Variants of a nanobody designed against a SAM-dependent methyltransferase

The target is a SAM-dependent methyltransferase from Actinomycetes, with the sequence: MSEGAKFDGLASDYDRYRPRYPSELAEVVFTNRTEGVRVADVGAGSGIALEWALPALVDPEVFAVEPSTDMIESGRLKFPDVTWLQGRGEDILPTLSALDVVMAAQAYQWFDRPAFLRAARTTLRPGGRVAIIQNNRNHTSSEFLDAYESLLEENSPGYTRGYRDIDIAAELATGFDTDPAHVTVSVSDWDRTMSVDDFVGMSASSTQAQRAVSAKGERFLDDVRSLAGNFAEDETLQVPYRTELFVVDKP

The starting nanobody, numbered sequentially along its chain, is: EVQLVESGGGVVQPGGSLRLSCAASGFTSDIYADYWYRQAAGIERELIAAISALGTTYYVDSVKGRFTISRDNSENTMYLQMNSLRAEDTGLYYCARRGYLSPGSVGGGASKLSWGQGTLVTVSS

Computed backbone of the complex, before any changes:
Amino acid sequence: MSEGAKFDGLASDYDRYRPRYPSELAEVVFTNRTEGVRVADVGAGSGIALEWALPALVDPEVFAVEPSTDMIESGRLKFPDVTWLQGRGEDILPTLSALDVVMAAQAYQWFDRPAFLRAARTTLRPGGRVAIIQNNRNHTSSEFLDAYESLLEENSPGYTRGYRDIDIAAELATGFDTDPAHVTVSVSDWDRTMSVDDFVGMSASSTQAQRAVSAKGERFLDDVRSLAGNFAEDETLQVPYRTELFVVDKP
Amino acid sequence: EVQLVESGGGVVQPGGSLRLSCAASGFTSDIYADYWYRQAAGIERELIAAISALGTTYYVDSVKGRFTISRDNSENTMYLQMNSLRAEDTGLYYCARRGYLSPGSVGGGASKLSWGQGTLVTVSS
């Protein structure tokens, strides 16, 4: 793979097409924690979750933890006032102290989750919290998205749509030695209106579609365009999303 | 494309009042946070007041009780009401805004603070 071309193009396309998070969920995470807050965003990527979090905060101290130098470089341009730390959460969080919020958005499934939760629990002050955000297309409520998942499964080596099946509330409860009933779970269902071109661009910027292109060639993206075109009305698609937020407090 | 324009600065005696305005245009965000910064001669710009997307306000201790930040979303304008002004309040006052993309928007580029050009406040007898 060409690291240089992939570096610039991937980070820019990723930021452009990645969906954002419903703004009302920021209230769940940050209510009564808005002034002078110390926040770590773990697995920050280029800072999509910071776009969502920073407007909810006043004069915060923000740490972004990200292993990819490509993503950090992109994130520093967007957020020069954020402290960017290269590494994994379980390694970097212990170098910090007295955090109010540790959050992970679209990243938790890739962590060494027990190690991450131990590091977060140690680093949070009493009354601090972990917030895990998952933002996924809701293929079970859309014939189009069901078909798209099938297209990915047929063409992207090793991909299955079930990889998202983690009991996050149970894992947070275990990591914080508490009852799952004390994990706050919030769900927001919302629709994204996208042109066919934007959907194809979003697909092309994703890891699974890039694997499909590597395995099958550029015709995979032609197949995505044809599928999206078949479902489009007035050249647009309705793409349902489900955003799930899981919050646990440190006693 | 985005623009913030401050107005309302001027010369005032100690104990006086001024109301600064900041008109915003070109923002496509549904939700945003608004800020006032102050820069005295030879000093770094400092945050003095803010209002978050959740409506939480912040004031640095030196202006608490004297300054009030507010905004009028229908006019895309934010304000700083400054009362009981002191000589140390002299400086260049900047508004700033951090916009947030709606969850469904497609767009490139960073969500950065946008800045106004500044309006001068002079408090002298």
């Amino acid at each position: 793979m060409s690291e240089g071309a992939k570096f610039d193009g991937l980070a820019s396309d990723y930021d452009r097409y990645r969906p954002r998070y419903p703004s009302e969920l920021a209230e769940v995470v940050f209510t009564n924690r808005t002034e002078g807050v110390r926040v770590a965003d773990v697995g920050a990527g280029s800072g999509i979750a910071l776009e969502w979090a920073l407007p909810a905060l006043v004069d915060p101290e923000v740490f972004a933890v990200e292993p990819s130098t490509d993503m950090i470089e992109s994130g520093r341009l967007k957020f020069p006032d954020v402290t960017w730390l290269q590494g994994r959460g379980e390694d970097i969080l212990p170098t910090l102290s007295a955090l109010d919020v540790v959050m992970a958005a679209q990243a938790y499934q890739w962590f060494d989750r027990p190690a991450f939760l131990r590091a977060a629990r140690t680093t949070l002050r009493p009354g601090g919290r972990v917030a895990i955000i998952q933002n996924n297309r809701n293929h079970t409520s859309s014939e189009f998205l069901d078909a798209y998942e099938s297209l990915l499964e047929e063409n992207s080596p090793g991909y299955t749509r079930g990889y998202r099946d983690i009991d996050i509330a149970a894992e947070l409860a275990t990591g914080f030695d508490t009852d799952p009933a004390h994990v706050t779970v919030s769900v927001s269902d919302w629709d994204r209106t996208m042109s066919v071109d934007d959907f194809v661009g979003m697909s092309a910027s994703s890891t699974q579609a890039q694997r499909a292109v590597s395995a099958k060639g550029e015709r995979f993206l032609d197949d995505v365009r044809s599928l999206a075109g078949n479902f489009a009305e007035d050249e647009t698609l309705q793409v349902p999303y489900r955003t799930e937020l899981f919050v646990v407090d440190k006693p | 494309e985005v623009q913030l324009v401050e107005s309302g600065g001027g010369v005032v005696q100690p104990g006086g009042s001024l109301r600064l305005s900041c008109a915003a245009s070109g923002f496509t965000s549904d939700i945003y946070a608004d800020y006032w910064y102050r820069q005295a001669a030879g000093i770094e710009r400092e945050l003095i007041a803010a209002i978050s997307a959740l409506g939480t306000t912040y004031y640095v201790d030196s202006v608490k009780g004297r300054f009030t930040i507010s905004r009028d979303n229908s006019e895309n304008t934010m304000y700083l009401q400054m009362n009981s002004l002191r000589a140390e309040d002299t400086g260049l006052y900047y508004c700033a805004r951090r916009g947030y993309l709606s969850p469904g928007s497609v767009g490139g580029g960073a969500s950065k603070l946008s800045w106004g050009q500044g309006t001068l406040v002079t408090v002298s007898s």

All structures and binding outcomes described here are computed predictions, and none has been measured.

The first mutant, I31L/S102T, alters two binder residues at the margin of the interface: I31 in CDR1 grazes target S23, and S102 in CDR3 grazes target R20. The predicted effect is strongly negative, and the starting sequence remains the working design. No reliable complex emerges. Both changes alter branching next to the backbone and might disturb loop shape, but their effects cannot be separated.

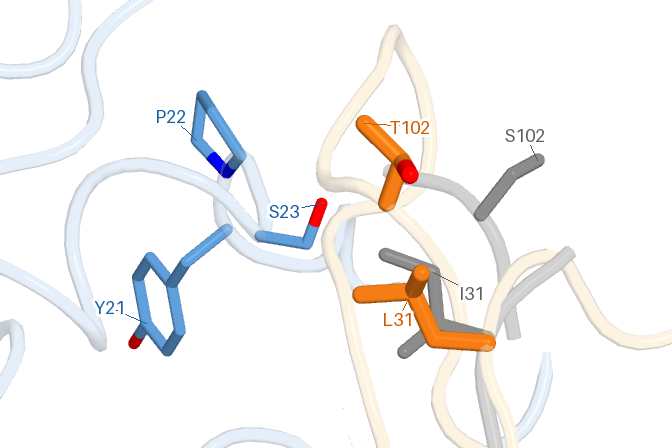
I31L/S102T laid onto the starting pose, with old side chains in gray, new ones in orange and target Y21, P22 and S23 in blue. In every panel, a dashed line is a polar contact in that particular model; the description keeps to bonds found in a majority of the models.

L101G/S111G removes two CDR3 side chains, of which L101 lies against target R20 and S111 against target E51. The pair is predicted to be highly advantageous, and this mutant becomes the working design. G101 has no stable contact, and G111 only brushes target E51 and P55. Binder V106 gains contact with target R16, while binder S105 loses its backbone hydrogen bond to target R192. The contacts hardly explain so large a gain; one or both glycines may let the loop adopt a less strained conformation.

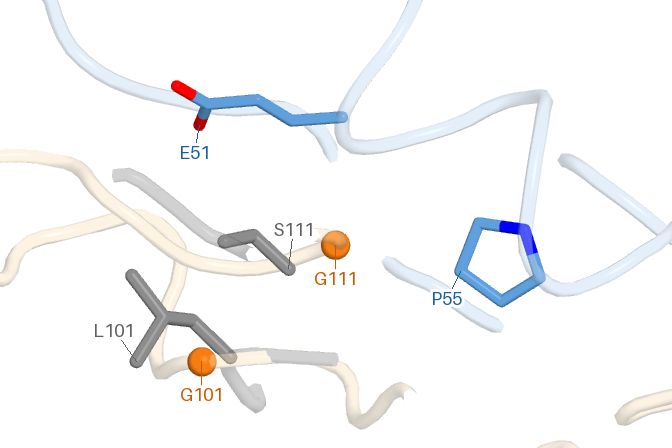
L101G/S111G, with the old binder laid onto the new pose beside target E51 and P55.

In L54Y/A110N, the CDR2 leucine being replaced nestles among target E27, F30 and A56, whereas the CDR3 alanine just reaches target E51. This combination is predicted to be very harmful and is not kept. The nanobody can no longer be placed with confidence. Tyrosine may be too bulky for the leucine's partly hydrophobic site, although the asparagine could also be responsible.

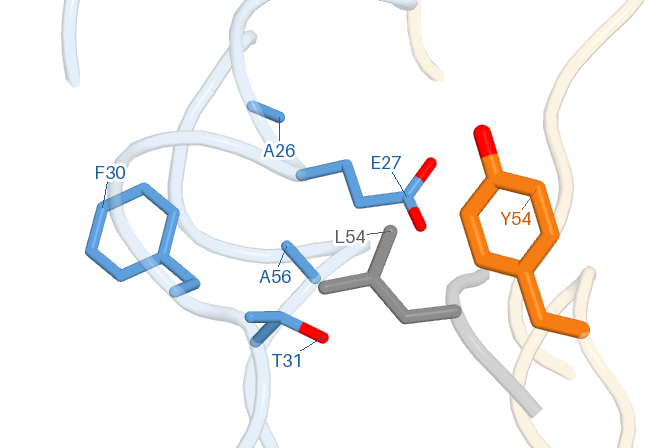
L54Y laid onto the working design's pose, near target E27, F30 and A56.

V106E changes a CDR3 valine that rests against target R16, Y17 and D198. It is predicted to be severely damaging, leaving no dependable binding geometry. Although a glutamate might pair with the arginine, it would also bring negative charge toward the aspartate and replace a compact nonpolar surface, which may be the greater cost.

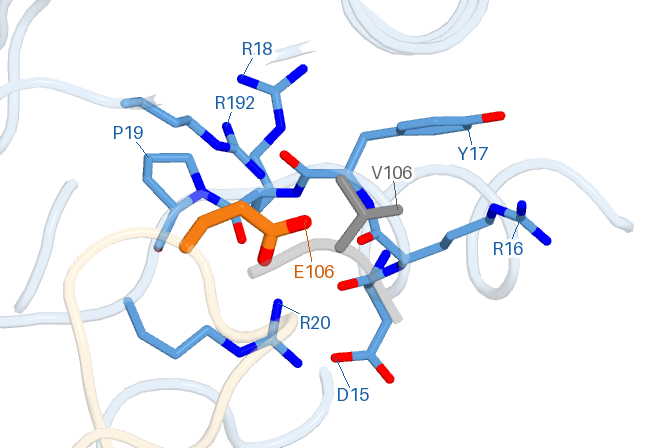
V106E on the working design's pose, with target residues including R16, Y17 and R20.

I31S/T56E pairs a change at binder I31, in glancing contact with target S23, with one at CDR2 residue T56, which sits against target T34 and V58. The predicted effect is sharply negative, and the arrangement of the complex becomes uncertain. A glutamate may be unwelcome near the acidic target residues E35 and D59, or CDR1 may depend on its isoleucine, which is also replaced in the first mutant.

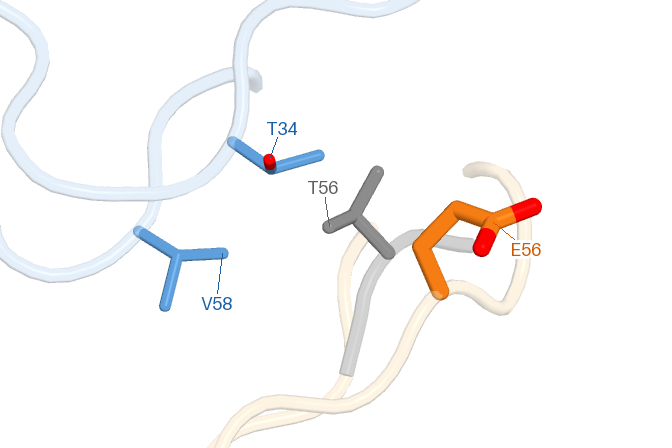
T56E superimposed on the working design's pose, beside target T34 and V58.

G108Y puts an aromatic ring on a CDR3 glycine that lightly touches target R16, R20 and E51. The change is predicted to be very harmful. With no trustworthy complex to inspect, the cause can only be inferred: the loop probably passes too close to the target here to accommodate a large side chain.

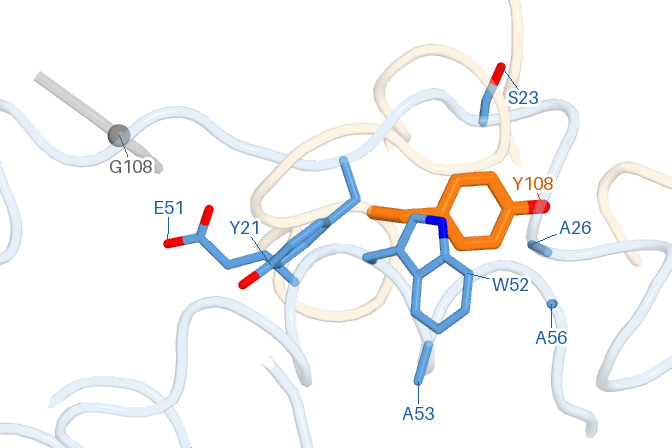
G108Y laid onto the working design's pose, with target residues including Y21, E51 and W52.

G104R replaces another CDR3 glycine, whose backbone forms a hydrogen bond with target R192. A large negative effect is predicted, and no convincing bound position is found. Arginine would bring bulk and positive charge close to a target arginine, and it may also disfavor the backbone shape that allows the hydrogen bond.

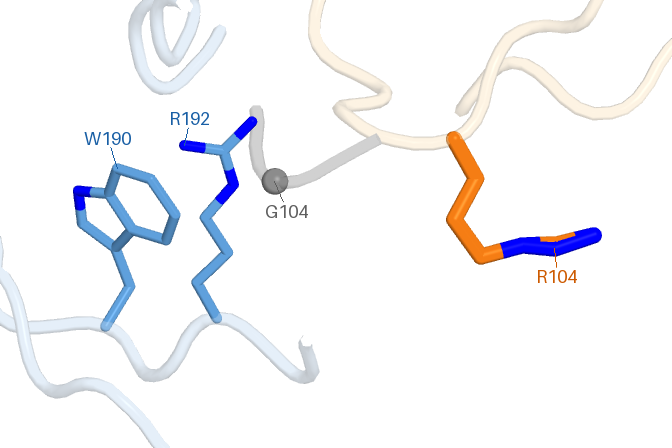
G104R on the working design's pose, next to target W190 and R192.

Y58M/P103T involves two loops. Y58 in CDR2 lies on target V58 and D59, while P103 in CDR3 fits against target R20, Y21 and W190 and shares a main-chain hydrogen bond with that arginine. Together the changes are predicted to be highly damaging, and the binding mode is unresolved. Each removes a ring that supplies packing surface, and losing proline may also loosen CDR3, so either could account for the result.

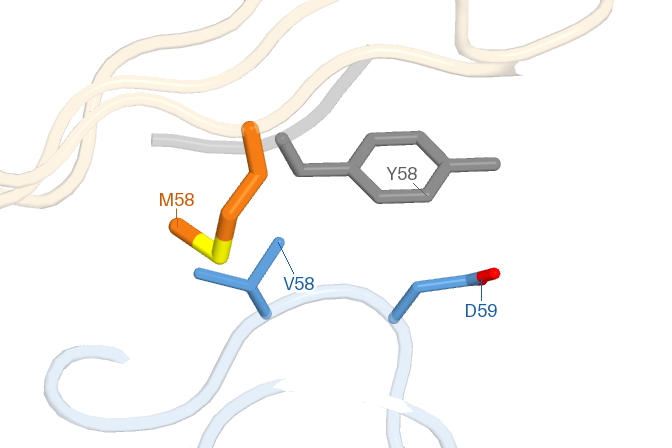
Y58M superimposed on the working design's pose, beside target V58 and D59.

S29F changes a CDR1 serine that has no consistent contact with the target. It is predicted to be helpful and joins L101G/S111G in the working design. F29 makes no steady target contact either, but the interface shifts elsewhere. Binder A50 now meets target V58, and binder V106 loses contact with target Y17. Binder Y100 moves its hydrogen bond from the backbone of target W52 to that of target Y21, and exchanges contact with target P55 for target E51. The benefit is presumably indirect, perhaps arising from better packing of CDR1 against the nanobody's own core.

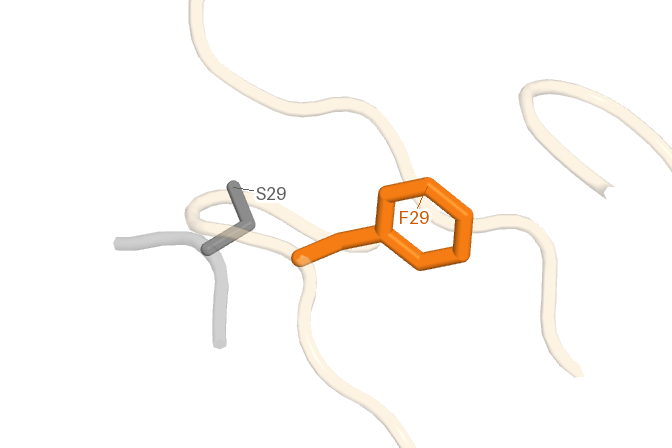
S29F, with no target residue close enough to be drawn.

R98H/P103G alters CDR3 at R98, which leans on target L54 and P55, and at P103, which contacts target R20, Y21, P22 and W190. The predicted effect is strongly negative, with no credible complex. Histidine may lack the reach of the arginine, while glycine gives up the proline's surface and rigidity. Both replacements of P103 fare badly, but each has a companion change, so the proline's importance is likely rather than established.

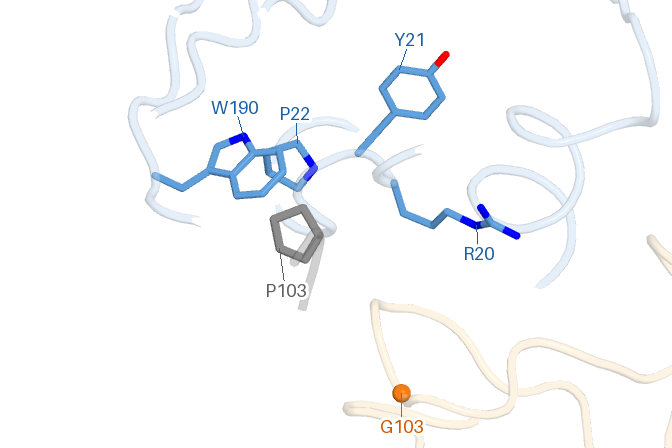
P103G on the working design's pose, among target R20, Y21, P22 and W190.

In S52D/G99P, the CDR2 serine being replaced sits against target A56, and the CDR3 glycine skims target P55. This mutant is predicted to be very harmful to binding, and its placement is unreliable. Aspartate could bury a charge against a nonpolar surface, or proline could force an unsuitable bend near the base of CDR3.

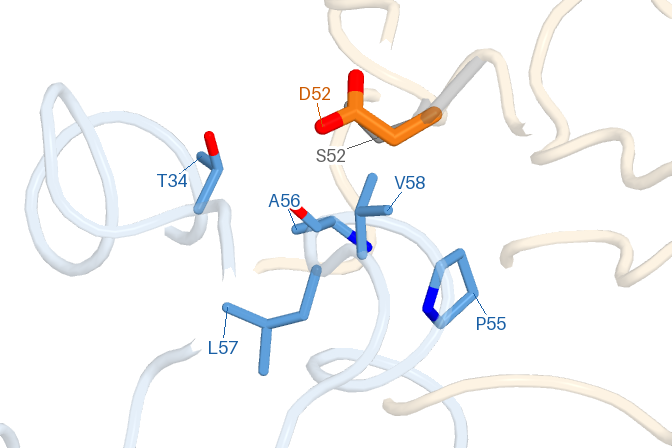
S52D laid onto the working design's pose, near target P55, A56 and V58.

Y58H changes only the CDR2 tyrosine, which in the working design contacts target E35 and V58. The predicted effect is plainly negative, though milder than that of Y58M/P103T, and the tyrosine is retained. H58 keeps both contacts, adds one with target D59 and forms a hydrogen bond to target E35, while binder A50 loses contact with target V58. The new polar interaction apparently does not compensate for a smaller ring and less hydrophobic packing around that valine.

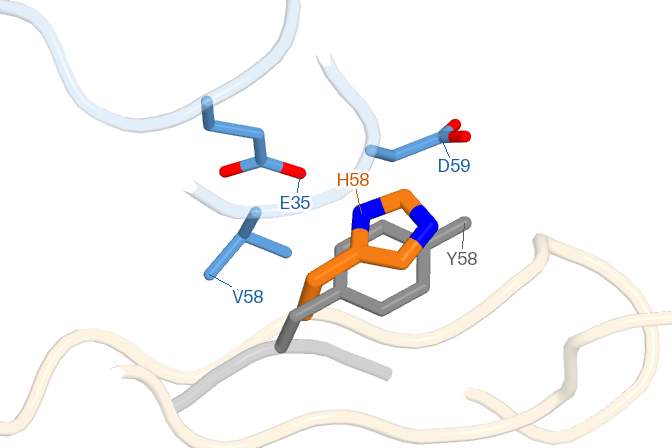
Y58H with target E35, V58 and D59.

L54F/S105L enlarges binder L54, set among target E27, F30 and A56, and CDR3 residue S105, in marginal contact with target R192. The pair is predicted to be severely damaging and yields no well-defined complex. As with L54Y, an aromatic ring may fit poorly where leucine sits, although neither mutant tests that change alone.

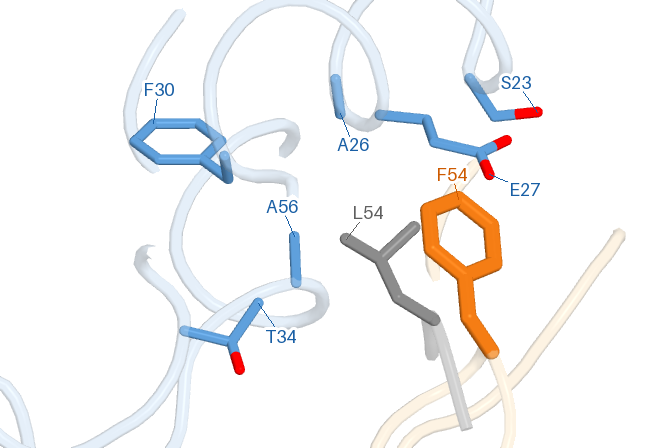
L54F superimposed on the working design's pose, near target E27, F30 and A56.

A50V adds two methyl groups to a CDR2 alanine that touches target V58. The predicted effect is large and negative, and the nanobody has no assured position on the target. That so modest an addition matters suggests very little spare room, either against the target valine or among the binder's neighboring side chains.

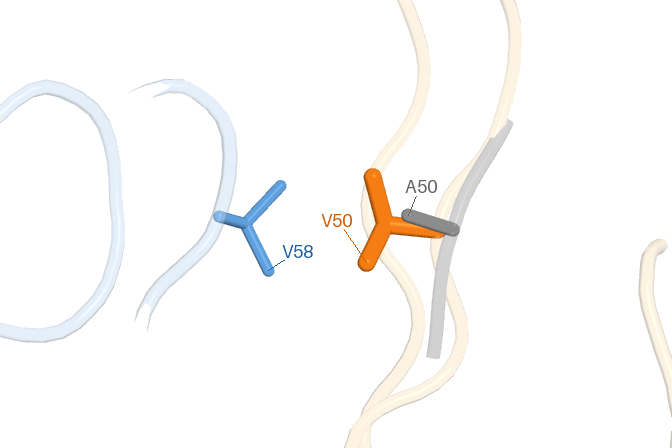
A50V on the working design's pose, beside target V58.

Y100K replaces a CDR3 tyrosine that contacts target R20, Y21, S23, E51 and W52 and forms a hydrogen bond to the backbone of target Y21. It is predicted to be highly damaging, and no reliable interface remains. Lysine might pair with target E51, but a flexible, charged chain probably cannot substitute for a broad ring that bridges two segments of the target.

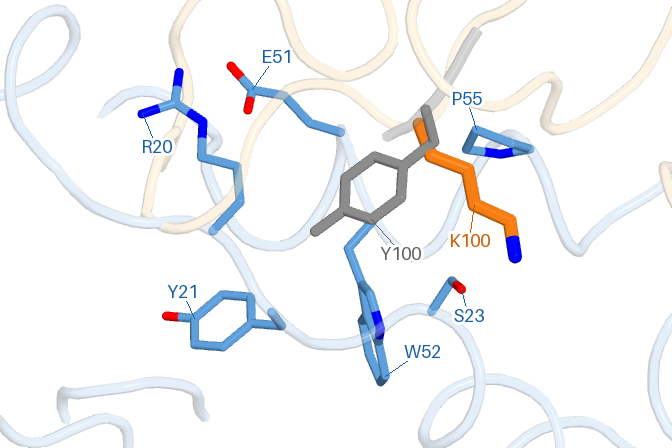
Y100K laid onto the working design's pose, with target residues including Y21, E51 and W52.

G99L adds a side chain to the CDR3 glycine that skims target P55. The change is predicted to be very harmful, leaving the bound arrangement in doubt. Such a faint original contact does not explain the loss. Taken with the mutant containing G99P, it suggests that the loop needs glycine's small size or backbone freedom here.

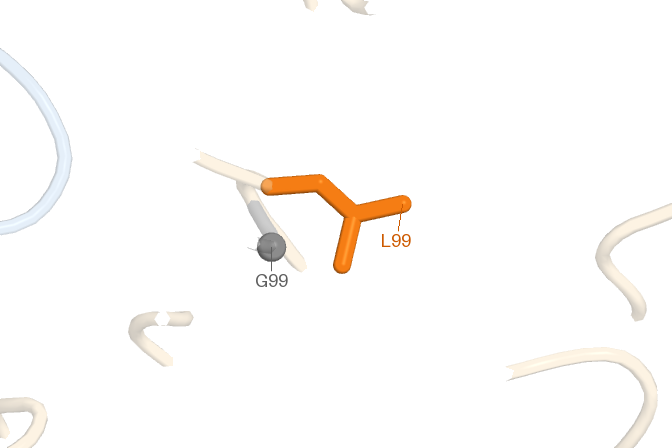
G99L on the working design's pose, with no target residue near enough to be drawn.

The best design of the series carries S29F/L101G/S111G. It has a confidently modelled interface, and the predicted effect relative to the start is strongly positive. Its sequence is: EVQLVESGGGVVQPGGSLRLSCAASGFTFDIYADYWYRQAAGIERELIAAISALGTTYYVDSVKGRFTISRDNSENTMYLQMNSLRAEDTGLYYCARRGYGSPGSVGGGAGKLSWGQGTLVTVSS

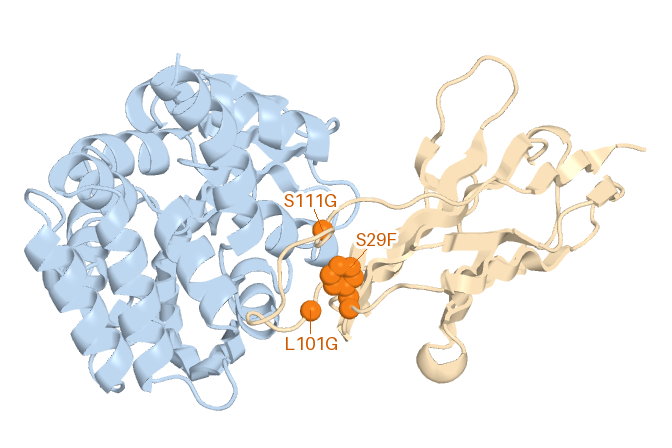
The whole final complex, with the target in pale blue, the binder in pale orange and the side chains that differ from the start as orange spheres.

The predictions favor a binder that covers two adjoining parts of this target. In CDR3, a tyrosine at 100 spans target R20, Y21, S23, E51 and W52, while a proline at 103 fits against target Y21, P22 and W190 and shares a main-chain hydrogen bond with target R20. Alongside, the target stretch from L54 to D59 is met by small binder residues at 33, 50, 52 and 53, with a backbone hydrogen bond from binder A53 to target P55, and by the larger binder residues L47, Y58 and R98. An aliphatic leucine at 54 reaches target F30, and a threonine at 56 hydrogen bonds to target T34.

The predictions also favor residues that seem to support loop shape: glycines at 99, 104 and 108, the glycine pair at 101 and 111, and phenylalanine at 29. Single changes argue against large side chains at 99, 104 and 108, extra bulk at 50, histidine at 58, lysine at 100 and glutamate at 106. With less certainty, since the evidence comes from paired changes, the predictions also disfavor aromatic rings at 54, acidic residues at 52 or 56, and loss of the proline at 103.